# An antibody against an acidic loop and its neighboring strands

This site on a carboxypeptidase regulatory-like domain-containing protein from a Flavobacteriales bacterium poses a mixed chemical problem. A short loop carries aspartates around a glycine and a valine, while nearby strands expose isoleucines, hydroxyl groups and a glutamate. A binder must cover the nonpolar surface without stranding charged groups away from water or a partner.

The binder is an antibody Fv. All structures and outcomes here come from computational predictions assessed at the interface, not from measurements.

Target sequence: MNFQPLHKRTLLHTALFILAVTCSLFANAQGHVVFKGSILMANSTNAEVSMIVTDGVDTMDVMIGRHGQYNFAVPANEIVSVIVTSENHITKEIKLDTHNAPEAKGPFARTAQVEFYVELEPQSTTQPMMYSGLAGSIYFAPQGEGVRTMIVPTPQPKNMLVSNTFTAAL

Starting Fv: VH: QVQLVQSGSEVKKPGASVTVSCKASGYTFNNYAIHWVRQAPGQGLEWIGWIYLISGNTNYGQKFEDRVSMTRETSISTAYMELRSLRSDDTAVYYCLTVLNIRGRLFYYWGQGTLVTVSS VL: DIQMTQSPSTLSASVGDRVTITCRASQTINNKLAWYQQKPGKAPNILIYKASNLYNGVPARFSGGGSGTEFTLTISGLQPDDFATYYCQQMNLQGSTFGQGTKVEIK

Structure prediction before any mutation:
Amino acid sequence: MNFQPLHKRTLLHTALFILAVTCSLFANAQGHVVFKGSILMANSTNAEVSMIVTDGVDTMDVMIGRHGQYNFAVPANEIVSVIVTSENHITKEIKLDTHNAPEAKGPFARTAQVEFYVELEPQSTTQPMMYSGLAGSIYFAPQGEGVRTMIVPTPQPKNMLVSNTFTAAL
Amino acid sequence: QVQLVQSGSEVKKPGASVTVSCKASGYTFNNYAIHWVRQAPGQGLEWIGWIYLISGNTNYGQKFEDRVSMTRETSISTAYMELRSLRSDDTAVYYCLTVLNIRGRLFYYWGQGTLVTVSS
Amino acid sequence: DIQMTQSPSTLSASVGDRVTITCRASQTINNKLAWYQQKPGKAPNILIYKASNLYNGVPARFSGGGSGTEFTLTISGLQPDDFATYYCQQMNLQGSTFGQGTKVEIK
């Protein structure tokens, strides 16, 4: 696991959609979107990871598997934040917006699925870094035009001759 | 026993600023948001904004965006709301609140309220 | 911002009556609605969360219903302690809005 441009880019695809089957005969069940992926920790060892999902009222911990994997569902027409923290790493907050998510229609429709990963970068030992806001967002374009992402570049220490290295991570 | 204890009442003149504090106890402060709500005398409830304590990120009501700042000091489990450029119609009781999820059930906790009076 | 329209503004009722208060959202809020009771000089008290979940310690005569854009608070068998002002609140990551309130008065 590392921040190498080409290898890391294959892990940042948010391209997997599975539409849920919806049956109106069963009380108009609300659709949802499944978000799944893995936590990646560049050059880090045994730090514990906390992943919290909140909708502004309810806050829930996300179970992180032995290999850093996570899987959770968000109802349609909602906006949530995913907050990922680990000791000595830069905290990331990612907004997930399920408005405009494809709704399952017809007998073969499946729940939409979005795959993304979260790469945690080590905190600087000399110049503490943090995002001023969101580290990124995932949303659906209007009229079924698919998933979009916005990624905020990792904060850089000032006063240094440093080449910028951007990760393709959320 | 979860508690939110707010700072005492304030009397301010128009144009001044006020900061209301909200000290939390009895739960893991960083895992939850603090919301701020006010109620002018004889009026309904009005949401001001919130702060996510672990990230420090905020979201403010459109009416307040230009005049409010929300911060926190995690080492003492305290959230702060500053309202600037006070006007007489900012006279209100200001509340903080948090919502905890404990085994799938939600628990709402309100501070006792802080009266801020703005008069010339 | 999401607008919450609460009705009626004032409701006169007698002990034992069944009363219903309605709250309408300007767009879907799924089940992200709470109901509060407030008495003069006191902070609001939560009654219902997530549209229909009765808060711990709240009497069973209170119930909530609805989803999406239309929500109700029902008090079955009104008691003297229930004369108060009631507010609905939607809250999501983008913000929160309260209804304007419904004052329940004794007749």

Antibody residues are marked HC (heavy chain) or LC (light chain), and unmarked residues belong to the target. Numbering is sequential along each chain, not by an antibody scheme. Each round mutates the incumbent, the best design so far.

## CDR-H2 and the strand surface

Round 1 tests HC S55T, at a serine that hydrogen-bonds to Glu93. Predicted affinity is essentially unchanged, so serine stays. Threonine keeps the bond and adds packing against Ile83 and Glu93, which apparently earns little.

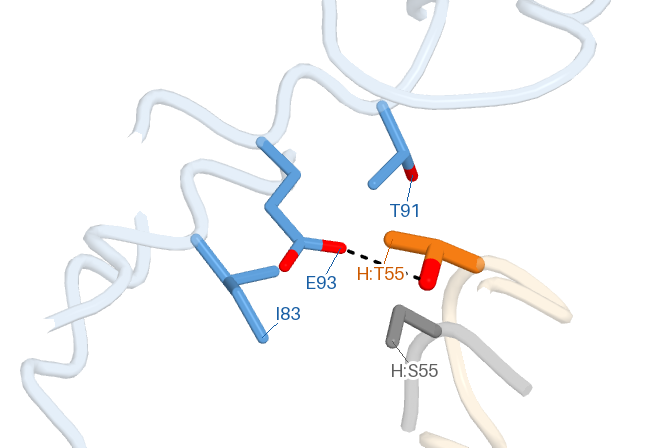
HC S55T beside target Ile83, Thr91 and Glu93, with the old side chain gray, the new one orange and target residues blue. Only one of the repeated predictions is pictured each time, with dashes for its possible hydrogen bonds; the description keeps to bonds found in a majority of the models.

Round 2 makes HC N57R, where asparagine hydrogen-bonds to Glu93 and rests against it and Gly133. The mutation is predicted to improve binding and is carried forward. Arginine forms a salt bridge with Glu93 and a hydrogen bond to Ser81. Its charge and reach probably outweigh the light-chain contacts lost at Gln30 and Ile79.

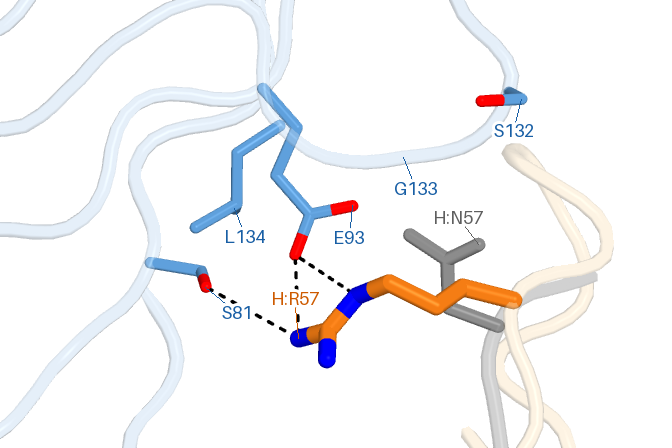
HC N57R with target Ser81, Glu93 and Gly133.

In round 3, HC Y52M replaces a tyrosine lying against Ile52, Thr54 and Ile83. Predicted affinity rises, making this the incumbent. Methionine retains Thr54 and Ile83, and LC Gln94 regains Ile79. A flexible nonpolar chain may fit this surface more easily than a broad ring.

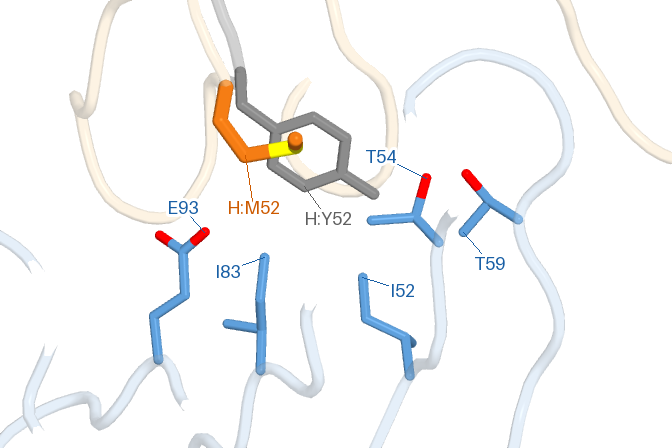
HC Y52M with target Ile52, Thr54 and Ile83.

## CDR-L3 and CDR-H1 around the acidic loop

Round 4 introduces LC L93G in CDR-L3. The leucine contacts Asp55, Gly56, Ile79, Val80 and Ser81, and its backbone hydrogen-bonds to that of Asp55. The variant scores level with the incumbent and is not kept. Glycine loses the bond and most of the packing, but HC Ala33 now meets Gly56, and HC Trp50 meets Asp55 and Gly56. The heavy chain may be compensating.

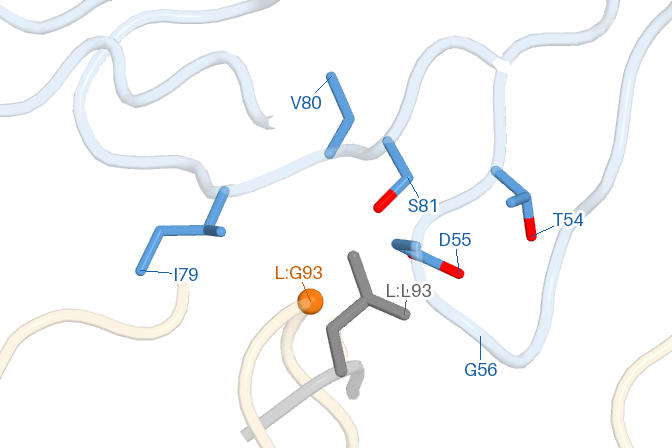
LC L93G with target Asp55, Gly56, Ile79 and Ser81.

Round 5 tries HC N31G in CDR-H1, where asparagine only grazes Ile52 and Thr59. The change is computed to be neutral, and asparagine remains. Glycine is similarly distant, suggesting that this side chain contributes little.

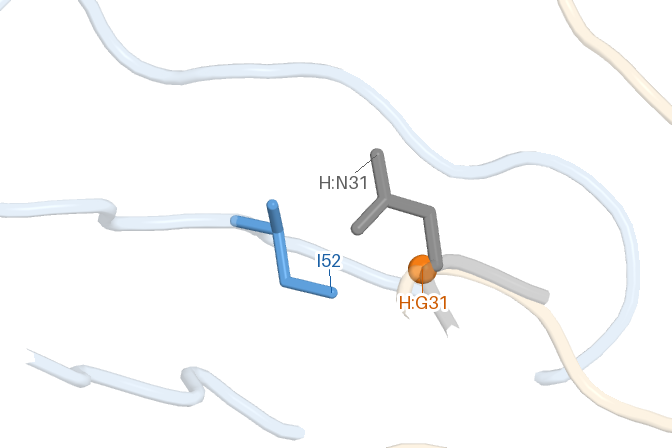
HC N31G near target Ile52.

Round 6 makes HC A33L, at an alanine just within reach of Gly56. It is expected to enhance affinity and joins the incumbent. Leucine packs against Thr54 and Gly56, while HC Met52 trades Thr54 for Glu93 and HC Ser55 loses its hydrogen bond. Since the target's glycine has no side chain, leucine plausibly fills spare room beside it.

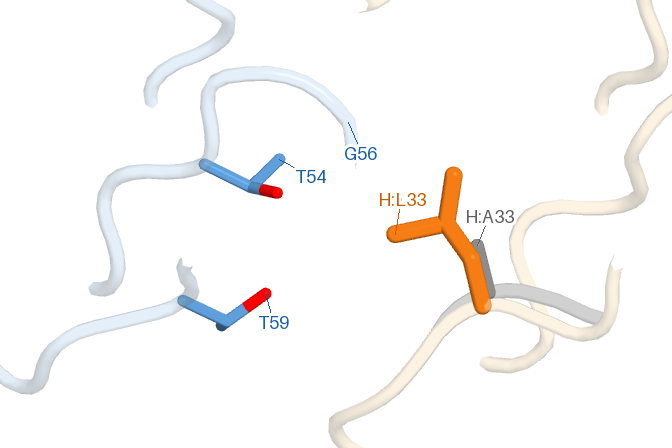
HC A33L with target Thr54, Gly56 and Thr59.

## CDR-L3 and CDR-H3 along Asp55 to Val57

Round 7 tests LC L93S. The leucine now spans Thr54 to Gly56 and Ile79 to Ser81. Predicted affinity falls, so leucine stays. Serine preserves the backbone bond and packing with Asp55 and hydrogen-bonds to the Ile79 backbone, but gives up the other packing. The heavy-chain contacts gained with glycine do not appear, which may explain why these small residues fare differently.

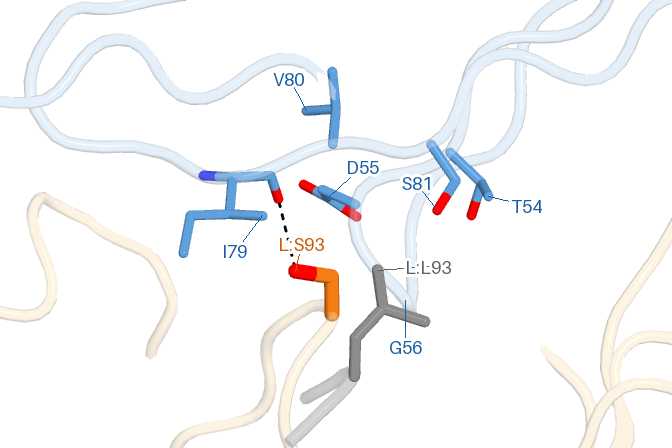
LC L93S with target Asp55, Ile79 and Ser81.

In round 8, HC Y108R changes a CDR-H3 tyrosine that lightly brushes Val57. The mutation is computed to be unfavorable and is dropped. Arginine is just as peripheral, and LC Leu93 loses contact with Ile79. The local contacts do not explain the result.

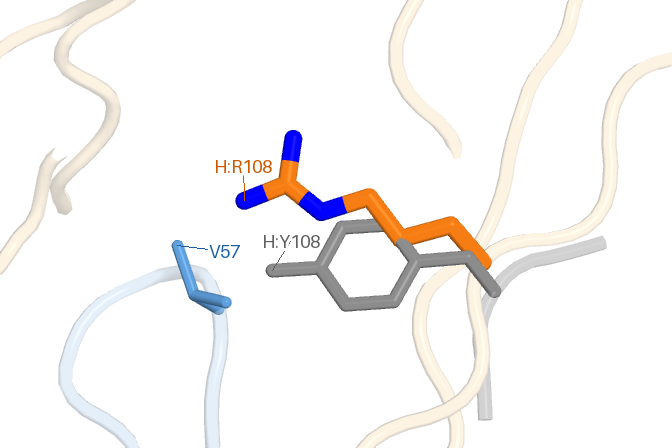
HC Y108R near target Val57.

Round 9 makes LC L93F, replacing the leucine that bridges the acidic loop and the Ile79 strand. It scores below the incumbent, which stands. Phenylalanine keeps the backbone bond but loses Thr54, Ile79 and Val80, and HC Arg57 lets go of Ser81. The rigid ring probably fits poorly, so hydrophobicity alone seems insufficient.

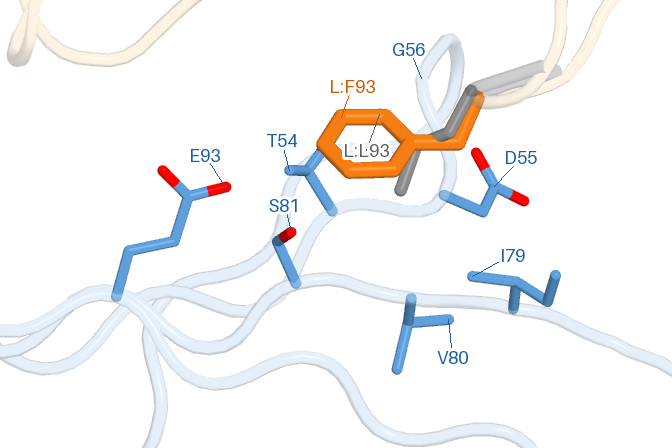
LC L93F with target Asp55, Gly56, Ile79 and Ser81.

Round 10 tries LC N92E, at an asparagine on the fringe of Asp55, Gly56 and Val57. Predicted affinity holds steady, and the incumbent is retained. Glutamate only skims Asp55 and Gly56, perhaps staying solvated enough for its charge to be tolerated.

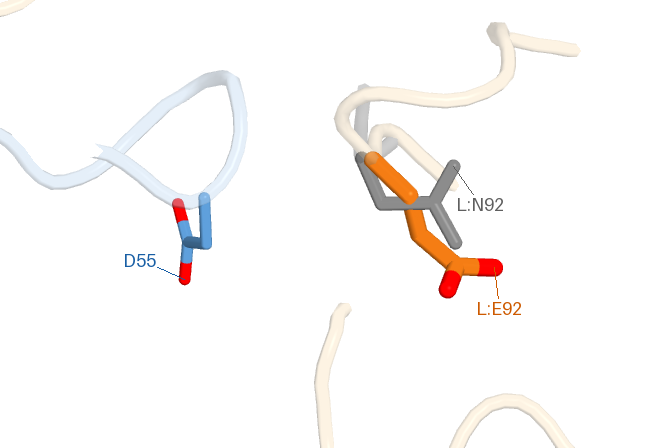
LC N92E near target Asp55.

Round 11 introduces LC L93P, where leucine supplies both broad packing and the backbone bond to Asp55. It is predicted to impair binding severely and is discarded. Proline touches Asp55 and Ile79, but the bond is gone, as are contacts made by HC Leu33, HC Arg57 and LC Asn30. Proline has no amide hydrogen to donate, yet glycine also loses this bond without penalty. The likelier cause is a constrained backbone that unsettles the surrounding interface.

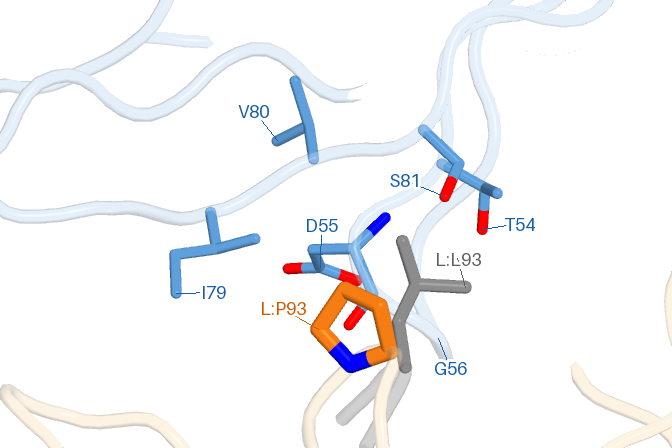
LC L93P with target Asp55, Gly56 and Ile79, the old binder laid onto the new pose.

## The strands from Ile79 to Glu93

Round 12 tests HC M52R, at a methionine resting on Ile83 and Glu93. It is expected to reduce affinity, so methionine stays. The new arginine forms a salt bridge with Glu93 and a hydrogen bond to Ser81. Meanwhile HC Arg57 loses Ser81, HC Leu33 loses Thr54 and HC Ile54 loses Ile83. It seems to compete for partners already engaged and to disturb its neighbors.

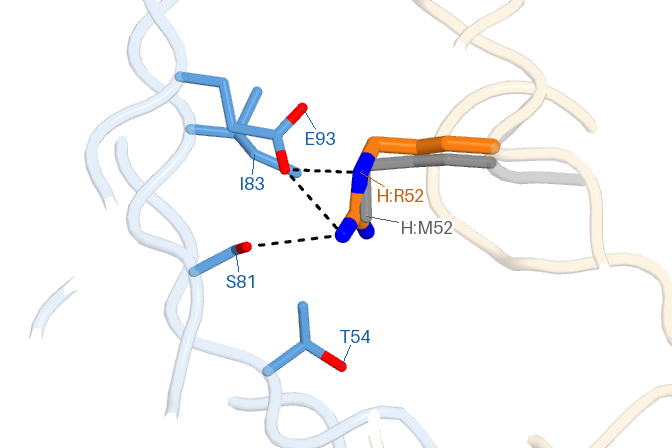
HC M52R with target Thr54, Ser81, Ile83 and Glu93.

Round 13 makes HC S55L, at a serine now only marginally in contact with Glu93. It scores about even with the incumbent and is not adopted. Leucine reaches Thr91 and Glu93, but HC Arg57 loses its bond to Ser81, possibly canceling any gain.

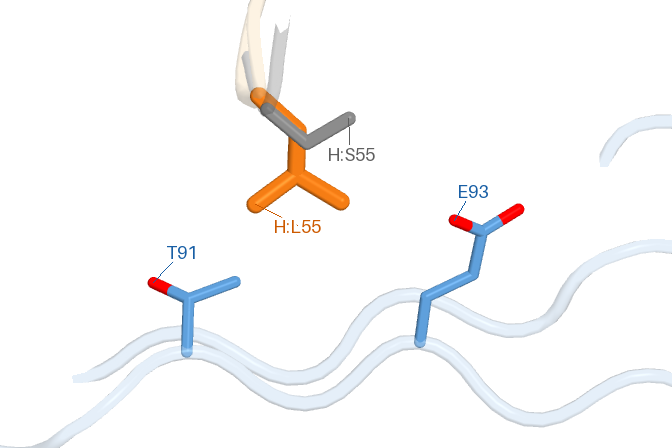
HC S55L with target Thr91 and Glu93.

In round 14, LC Q94S shortens a glutamine that leans on Ile79. Predicted binding is about the same, and glutamine remains. Serine hardly reaches Ile79, suggesting that this contact is dispensable.

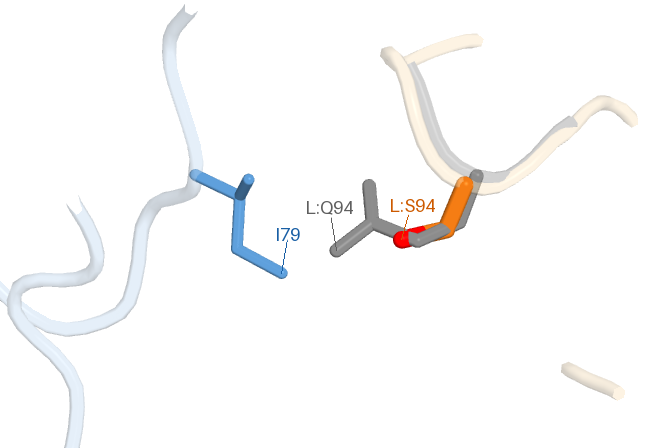
LC Q94S near target Ile79.

Round 15 tries HC M52L, again replacing the methionine against Ile83 and Glu93. The mutation is computed to be neutral, leaving the incumbent in place. Leucine keeps only Ile83, which implies that nonpolar packing there matters more than touching Glu93.

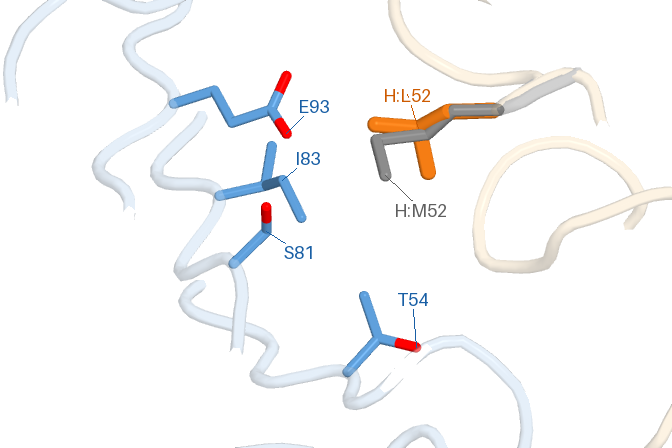
HC M52L with target Ile83 and Glu93.

## CDR-H3 against Val57

Round 16 makes HC V99I, at a valine packed against Val57. Predicted affinity shows no clear change, so valine stays. Isoleucine makes the same contact, and its extra carbon apparently finds nothing more to cover.

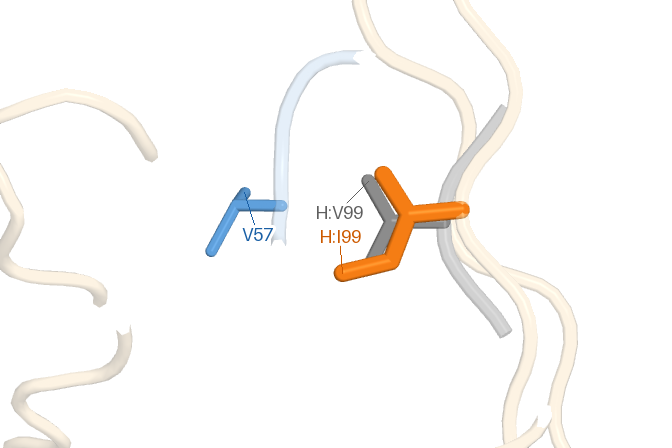
HC V99I beside target Val57.

## The whole interface

The best design combines HC A33L, HC Y52M and HC N57R. It scores far above the starting Fv, and its interface is predicted with confidence.

Final Fv: VH: QVQLVQSGSEVKKPGASVTVSCKASGYTFNNYLIHWVRQAPGQGLEWIGWIMLISGRTNYGQKFEDRVSMTRETSISTAYMELRSLRSDDTAVYYCLTVLNIRGRLFYYWGQGTLVTVSS VL: DIQMTQSPSTLSASVGDRVTITCRASQTINNKLAWYQQKPGKAPNILIYKASNLYNGVPARFSGGGSGTEFTLTISGLQPDDFATYYCQQMNLQGSTFGQGTKVEIK

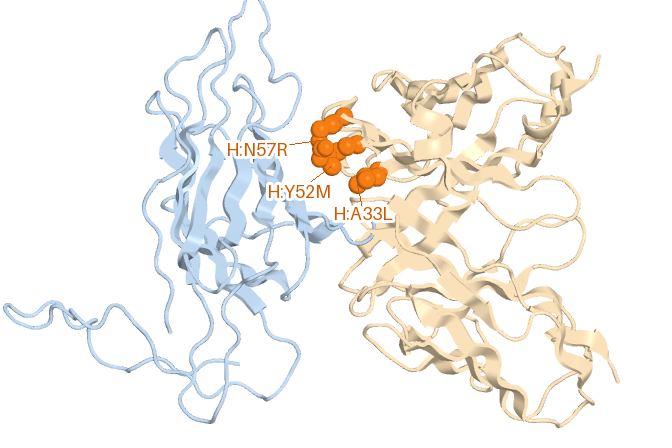
The final complex, with the target pale blue, the binder pale orange and the side chains changed by HC A33L, Y52M and N57R as orange spheres.

On the strands and beside Gly56, the predictions favor medium-sized nonpolar side chains: leucine at HC 33, and methionine or leucine at HC 52 against Ile83. They also favor arginine at HC 57, within reach of Glu93 and Ser81. At LC 93, leucine links the loop to the Ile79 strand, and only glycine matches it among the replacements tried.

In the model, LC Lys32 pairs with Asp55 and Glu78, LC Lys50 and HC Asn101 engage Asp58, and HC His35 bonds to the Gly56 backbone. These positions are never mutated, so their importance is inferred from contacts alone. HC 31, 55 and 99 and LC 92 and 94 tolerate the tested changes without benefit.

The predictions disfavor tyrosine or arginine at HC 52, arginine at HC 108, and serine, phenylalanine and especially proline at LC 93. They suggest judging each new hydrogen bond or salt bridge together with the packing it displaces.